# Reading a nanobody interface with a Rhizobium DUF2293 protein

Target sequence: MPKYTVDKVSDHIRKHHPRCPEFAVNFFAAEVAKKKWRGASIGKAVGITMQNYLRHNMTRYEGLLLAGVSREDARRLVKPKIDRMIRSWR

Starting nanobody (VHH) sequence: QVQLQESGGGLVQPGGSLRLSCAASGFTFSSYSMSWVRQAPGEGREWVSSINSDGSNKYYADSVKGRFTIARDNVKNTLYLLMDSLKSDDTAVYYCARADWDGDDFSWGQGTQVTVSS

Predicted structure:
């Protein structure tokens, strides 16, 4: 049973990330609502979901993994871009 | 359920061209980056190219730069690999792949055979 409803997550994202495009708000809210979040606040759940999405979809992370770069190194290489993108939605 | 189905492979002469397609279903295609990987007989898998979710960023292995183009159509939920100036070294089974966000694992299609032979 998910802990957070789509409406609650959408409202949270709009409040804390007002520059986040509406299509992304809807996507993140749906993804957060699909999971049960043990011990995670709504803000942490949103943060984790945003980071996972951006790492896999808006960086070269997956290409690095498929080219044989370690998970640790690939994550380190792309983290600055992820952080800038999330900050841009404040 | 994630489903990926490659097509468009075949036999082609050196210097020829092919367009591979990967039909995607069972997930929101436009939200995921996608990749092409190939495997020649007796070889390990080799990353070929990747494209981000909206197609704005494309990446290529050095062995294919300038000859291959990755593209996607988010309306048709289809990934493409346009292959030009084909060489015998390009002979392989070509797979499309989508990453699993949580495990950094990949879902794969069944592959399509490309054979470059005179």
């Amino acid at each position: 049973m998910p802990k957070y409803t789509v409406d609650k997550v959408s409202d949270h994202i709009r409040k804390h990330h007002p520059r986040c495009p509406e299509f992304a708000v809807n996507f993140f809210a749906a993804e957060v609502a699909k999971k049960k979040w043990r011990g995670a606040s709504i803000g942490k759940a949103v943060g984790i979901t945003m980071q996972n999405y951006l790492r896999h979809n808006m960086t070269r992370y997956e290409g690095l993994l498929l080219a044989g770069v370690s998970r640790e190194d690939a994550r380190r290489l792309v983290k600055p871009k992820i952080d800038r993108m999330i900050r841009s939605w404040r | 359920q994630v489903q990926l189905q490659e097509s468009g492979g075949g036999l082609v002469q050196p210097g020829g061209s092919l367009r591979l397609s990967c039909a995607a279903s069972g997930f929101t295609f436009s939200s995921y980056s996608m990749s092409w990987v190939r495997q020649a007989p007796g070889e390990g898998r080799e990353w070929v190219s990747s494209i981000n979710s909206d197609g704005s960023n494309k990446y290529y292995a050095d062995s294919v730069k300038g000859r291959f183009t990755i593209a996607r159509d988010n309306v048709k939920n289809t990934l493409y690999l346009l292959m030009d100036s084909l060489k015998s070294d390009d002979t392989a089974v070509y797979y499309c792949a989508r990453a699993d966000w949580d495990g950094d694992d990949f879902s794969w299609g069944q592959g399509t055979q490309v054979t470059v032979s005179s």

The target is a DUF2293 domain-containing protein from Rhizobium. The site is mostly helical and centres on target residues Asn52 to Ala67, including a loop from Met58 to Arg60, with Phe27, Lys35, Arg71 and Arg75 nearby. Each chain is numbered sequentially, without an antibody numbering scheme.

All structures and outcomes here are computed predictions, and none is measured in an experiment. Each step mutates the best design so far, called the reference, and is compared with it.

## Step 1: Arginine in place of Ser31, isoleucine in place of Asp104

Binder Ser31, in CDR1, touches target Phe27 and Asn57. Asp104, in CDR3, hydrogen-bonds to target His56 and Tyr61 and forms salt bridges with Arg71 and Arg75. In which direction does binding move with both mutations?

Prediction: Sharply downward. The model cannot place this variant reliably. Losing the salt bridges is a plausible cause, although the two mutations are not separated.

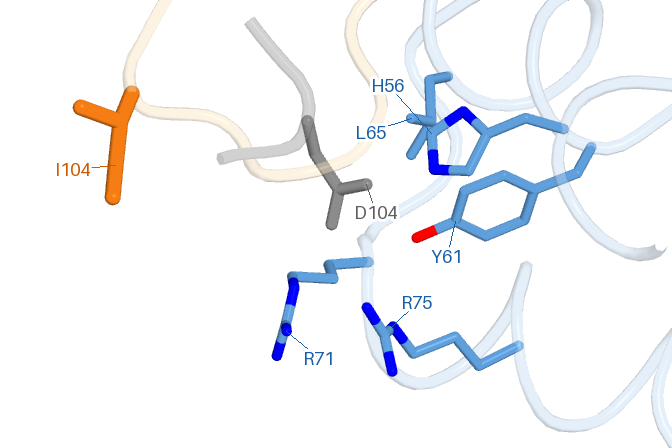
Isoleucine in place of Asp104, laid onto the reference pose near target His56, Tyr61, Arg71 and Arg75, with the old side chain gray, the new one orange and target residues blue. Only one of the repeated predictions is pictured each time, with dashes for its possible hydrogen bonds; the text goes by what most predictions agree on, which may be fewer bonds.

## Step 2: Arginine in place of Tyr59

Binder Tyr59, in CDR2, rests against target Arg60. What affinity change is expected from arginine here?

Prediction: A large decrease, with no dependable binding geometry. An aromatic ring can lie along an arginine, whereas a second positive charge probably repels it.

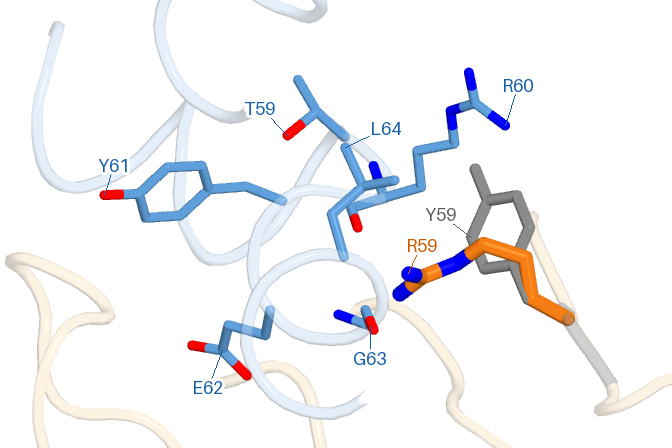
Arginine in place of Tyr59, laid onto the reference pose beside target Thr59, Arg60 and Glu62.

## Step 3: Isoleucine in place of Asp100

Binder Asp100, in CDR3, only grazes target His56. Suppose isoleucine were present: would the nanobody be a poorer binder?

Prediction: Yes, a poorer one, and its placement becomes uncertain. So faint a contact does not explain the loss; the aspartate may help shape CDR3.

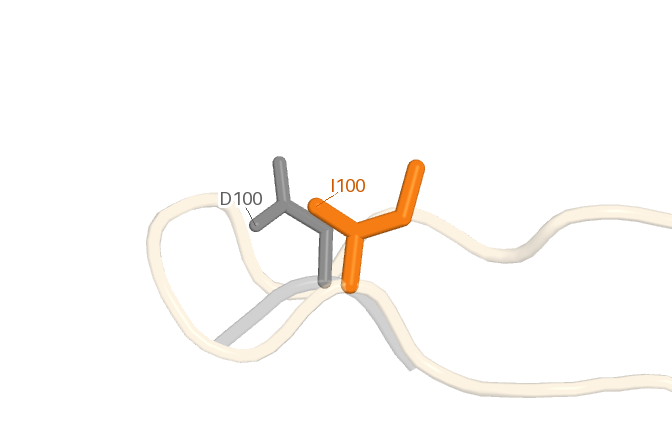
Isoleucine in place of Asp100, with no target residue near enough to draw.

## Step 4: Aspartate in place of Ser31, asparagine in place of Ser53

Binder Ser31 lies against target Phe27, and both it and Ser53, in CDR2, make backbone hydrogen bonds with target Asn57. Does this pair of mutations improve binding?

Prediction: Yes, binding goes up, and both mutations enter the reference. Binder Asn53 keeps a backbone bond and packing with target Asn57, and the binder's own Asn57 gains a bond to that residue's backbone.

However, binder Asp31 sits near the like charge of target Glu31, and CDR3 loses packing with target Phe27, a salt bridge to Lys35 and a hydrogen bond to His56. The contacts do not readily explain the gain.

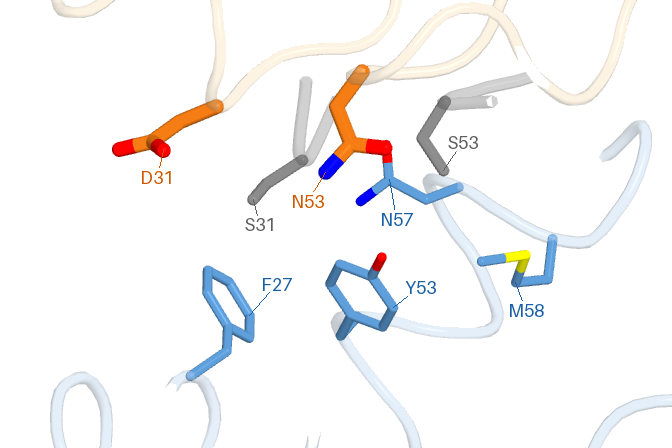
Asparagine in place of Ser53 and aspartate in place of Ser31, with target Phe27, Tyr53, Asn57 and Met58.

## Step 5: Arginine in place of Ser33, serines in place of Asn52 and Asn57

Binder Ser33 hydrogen-bonds to target Asn57 and the backbone of His56. Binder Asn52 and Asn57 both bond to the backbone of target Asn57. Which way does binding shift when all three change?

Prediction: Steeply downward, and no reliable complex emerges. Arginine may crowd the target backbone while the shorter serines fall short of it, but the blame cannot be divided.

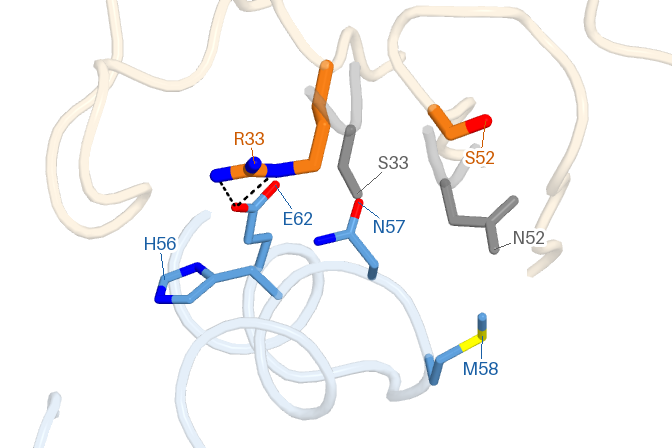
Arginine in place of Ser33 and serine in place of binder Asn52, with target His56, Asn57, Met58 and Glu62.

## Step 6: Isoleucine in place of Ser35

Binder Ser35, in CDR1, makes only glancing contact with target Glu62 and Leu66. What is the expected effect on affinity?

Prediction: A large decrease, without a trustworthy pose. A branched, nonpolar side chain may fit badly beside the charge of target Glu62.

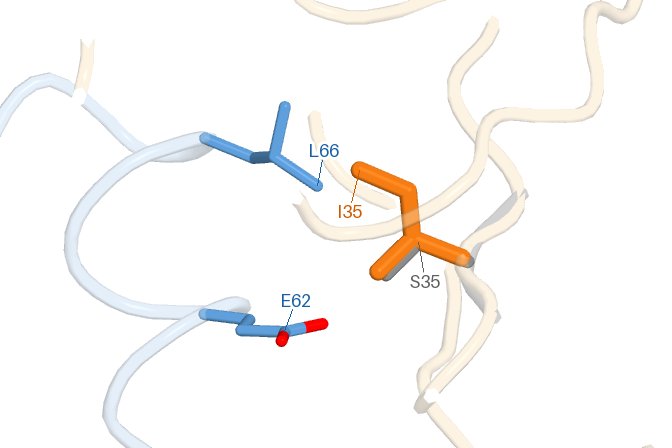
Isoleucine in place of Ser35, laid onto the reference pose near target Glu62 and Leu66.

## Step 7: Histidine in place of Tyr32, isoleucine in place of Ser33

Binder Tyr32 just brushes target Asn57, while Ser33 bonds to target His56 and Asn57. Suppose both were replaced: would binding suffer?

Prediction: Yes, severely, and the model finds no convincing arrangement. Losing the serine hydroxyl could contribute, though histidine's part is unknown.

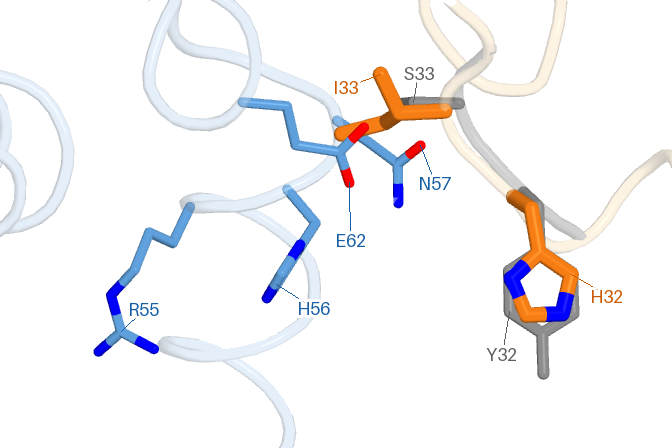
Isoleucine in place of Ser33 and histidine in place of Tyr32, laid onto the reference pose near target His56, Asn57 and Glu62.

## Step 8: Isoleucine in place of Tyr59

Binder Tyr59 now lies against both Thr59 and Arg60 of the target loop. Does isoleucine make the nanobody bind better?

Prediction: No, it binds far worse and cannot be placed with confidence. Since both a charged and a nonpolar replacement fare badly, repulsion alone is an insufficient explanation. The tyrosine's broad ring probably matters.

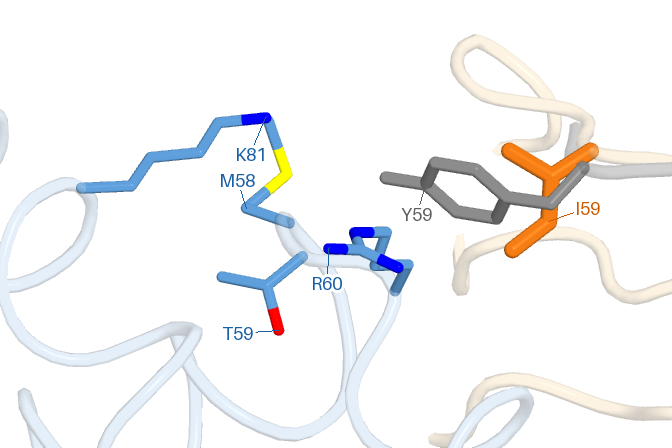
Isoleucine in place of Tyr59, with target Met58, Thr59, Arg60 and Lys81.

## Step 9: Lysine in place of Asp31, asparagine in place of Ser33

Binder Asp31 is close to target Glu31, and Ser33 bonds to target His56 and Asn57. In which direction do these mutations take binding?

Prediction: Far downward, leaving the pose unresolved. Lysine could in principle pair with target Glu31, so suspicion falls on losing Ser33, although neither mutation is tested alone.

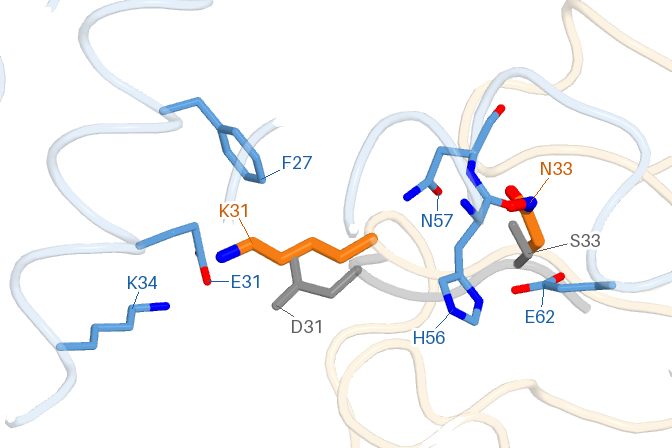
Asparagine in place of Ser33 and lysine in place of Asp31, with target Phe27, Glu31, His56 and Asn57.

## Step 10: Isoleucine in place of Ser33, asparagine in place of Ser35, serine in place of Asn53

Binder Ser33 and Asn53 both bond to target Asn57, Ser33 also bonds to target His56, and Ser35 skims target Glu62 and Leu66. What affinity change should be expected?

Prediction: A decrease. Ile33 rests against target His56, Asn57 and Glu62 without the serine's hydrogen bonds. Asn35 bonds to target Glu62 and touches Leu66, and Ser53 bonds to target Asn57. These contacts may fail to repay the bonds lost at position 33.

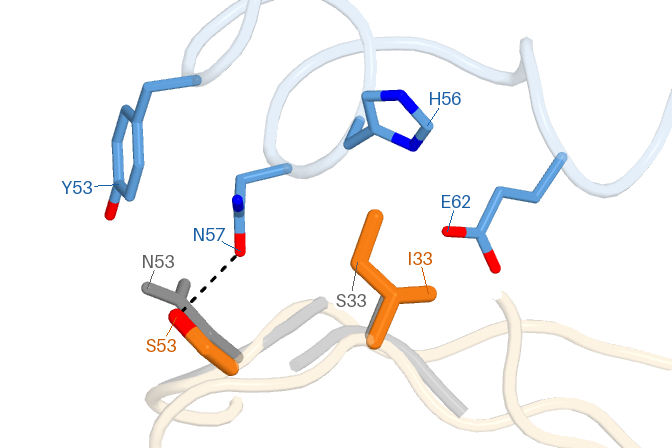
Isoleucine in place of Ser33 and serine in place of Asn53, with target Tyr53, His56, Asn57 and Glu62.

## Step 11: Isoleucine in place of Asp31, valine in place of Asn57, serine in place of Gly103

Binder Asp31 neighbours target Glu31, binder Asn57 bonds to the backbone of target Asn57, and binder Gly103 has no lasting contact. Suppose all three changed: would this be a poorer binder?

Prediction: No, a better one, and all three mutations join the reference. Ile31 makes a backbone bond to target Asn57, Val57 has no steady partner, and Ser103 grazes target Arg71. Elsewhere, Ser33 gains a backbone bond to target Asn57, Trp101 meets target Asn52, and Asp104 regains its bond to target His56. Relief of charge repulsion may help, but no single mutation can be credited.

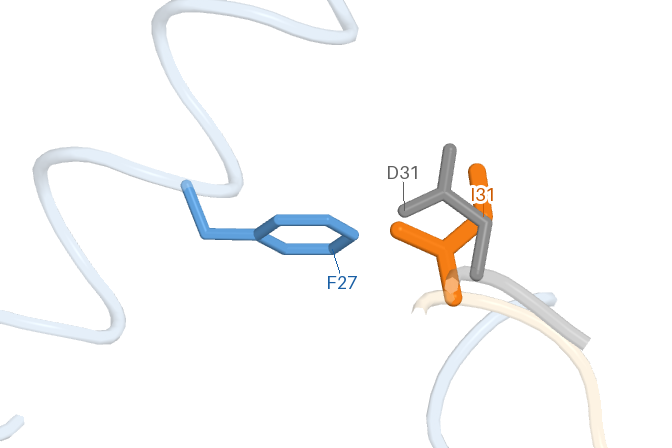
Isoleucine in place of Asp31, with target Phe27.

## Step 12: Tyrosine in place of Asp104

Binder Asp104 bonds to target His56 and Tyr61, touches Leu65, and pairs with Arg71 and Arg75. Does tyrosine strengthen binding?

Prediction: No, binding is much weaker. Tyr104 contacts only target Arg71, through packing and a hydrogen bond. A bulky neutral ring apparently cannot stand in for a compact negative charge beside two arginines.

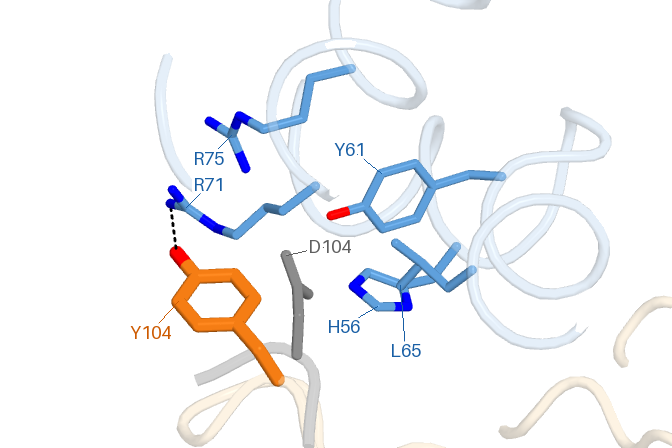
Tyrosine in place of Asp104, with target His56, Tyr61, Leu65, Arg71 and Arg75.

## Step 13: Leucine in place of Val57

Binder Val57, in CDR2, makes no persistent contact with the target. Which way, if any, does leucine move binding?

Prediction: Upward, and Leu57 is carried into the reference. It settles against target Met58, probably because its extra reach brings two nonpolar side chains together.

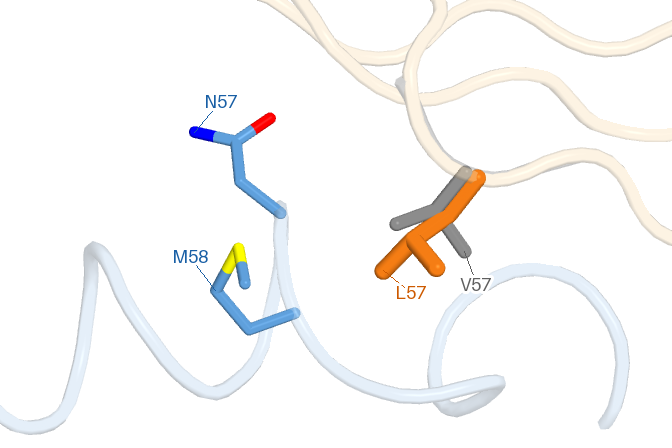
Leucine in place of Val57, with target Asn57 and Met58.

## Step 14: Asparagine in place of Phe106

Binder Phe106, in CDR3, lies across target Glu62, Leu65 and Leu66. What is the expected change in affinity?

Prediction: A large decrease, with no well-defined complex. A small polar amide is probably poor cover for the two helical leucines.

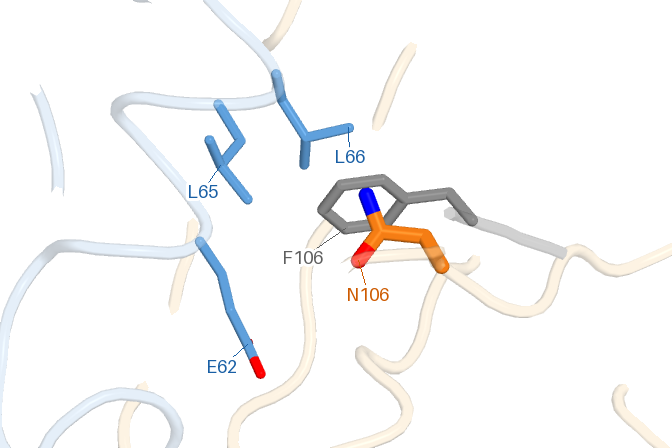
Asparagine in place of Phe106, with target Glu62, Leu65 and Leu66.

## Step 15: Phenylalanine in place of Asn53, valine in place of Leu57

Binder Asn53 now bonds to target Tyr53 and Asn57, while Leu57 touches target Met58. Suppose both mutations were present: would binding weaken?

Prediction: Yes, greatly. Phe53 meets target Met58 but lacks those bonds, and Val57 loses contact. Binder Asn52 also lets go of target Asn57, and Trp101 of target Asn52. Valine undoes the gain of step 13, but the larger loss suggests that phenylalanine also disturbs the polar network.

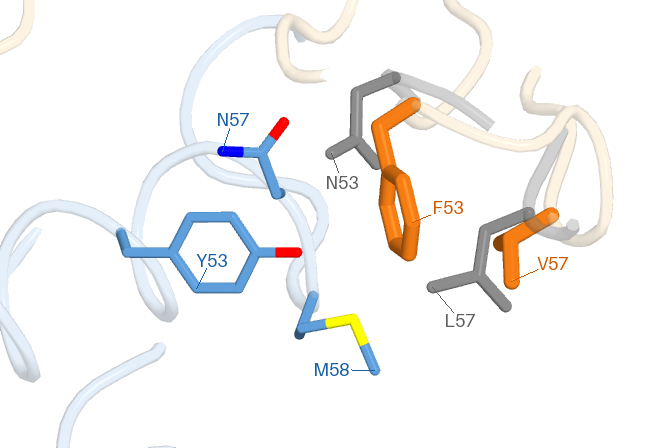
Phenylalanine in place of Asn53 and valine in place of Leu57, with target Tyr53, Asn57 and Met58.

## Step 16: Histidine in place of Ser35, serine in place of Asp104

Binder Ser35 scarcely reaches target Glu62 and Leu66, while Asp104 holds target His56, Tyr61, Arg71 and Arg75. Does this combination bind better?

Prediction: No, it binds worse. His35 bonds to target Glu62 and touches Leu66, and binder Trp101 gains a bond to the same glutamate, but Ser104 merely brushes target Arg71. The new bonds may partly offset the lost salt bridges.

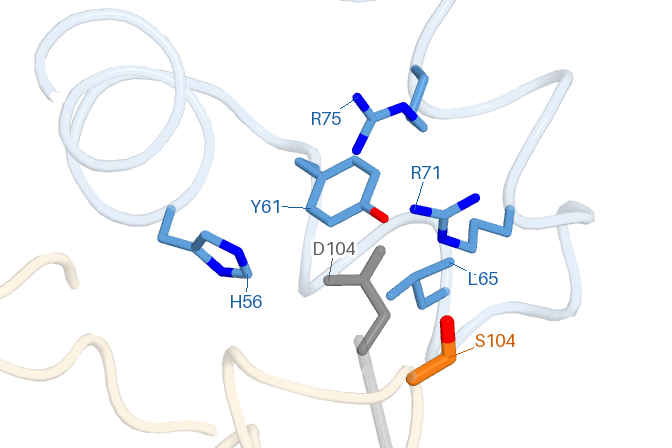
Serine in place of Asp104, with target His56, Tyr61, Leu65, Arg71 and Arg75.

## The resulting design

The best design is the reference from step 13, predicted to bind far better than the start. It carries isoleucine in place of Ser31, asparagine in place of Ser53, leucine in place of Asn57 and serine in place of Gly103.

Final sequence: QVQLQESGGGLVQPGGSLRLSCAASGFTFSIYSMSWVRQAPGEGREWVSSINNDGSLKYYADSVKGRFTIARDNVKNTLYLLMDSLKSDDTAVYYCARADWDSDDFSWGQGTQVTVSS

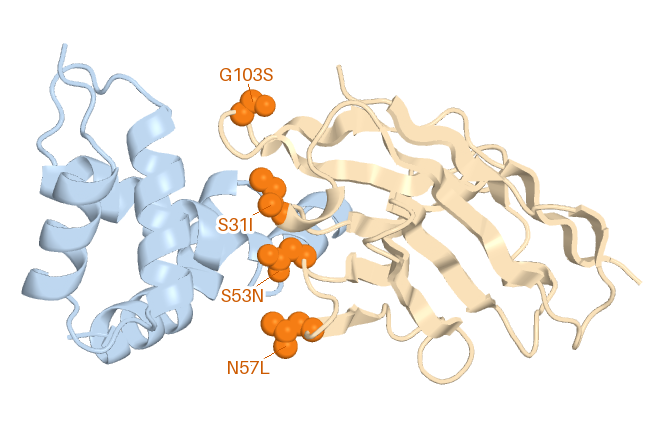
The whole final complex, with the target pale blue, the binder pale orange and the side chains that differ from the start as orange spheres.

## What this target wants from a binder

The predictions favor aspartate at binder position 104, facing target Arg71 and Arg75, and aromatic rings at 59 and 106, against target Arg60 and the Leu65–Leu66 patch respectively. Binder Val37, Trp47 and Trp108 also cover target Leu66, and Trp101 lies against target Tyr53 and His56, though these four are untested.

Around target Asn57, they favor compact hydrogen-bonding side chains: serine at binder position 33 and asparagine at 52 and 53, on evidence from combined mutations. Leucine is preferred to valine at 57, where it reaches target Met58. Ile31 and Ser103 are supported only as part of a group.

The predictions argue against removing the charge at 104, giving up either ring, or adding bulk at 33 or phenylalanine at 53. They also disfavor isoleucine at 35 and 100, so a residue that hardly touches the target is not necessarily free to change.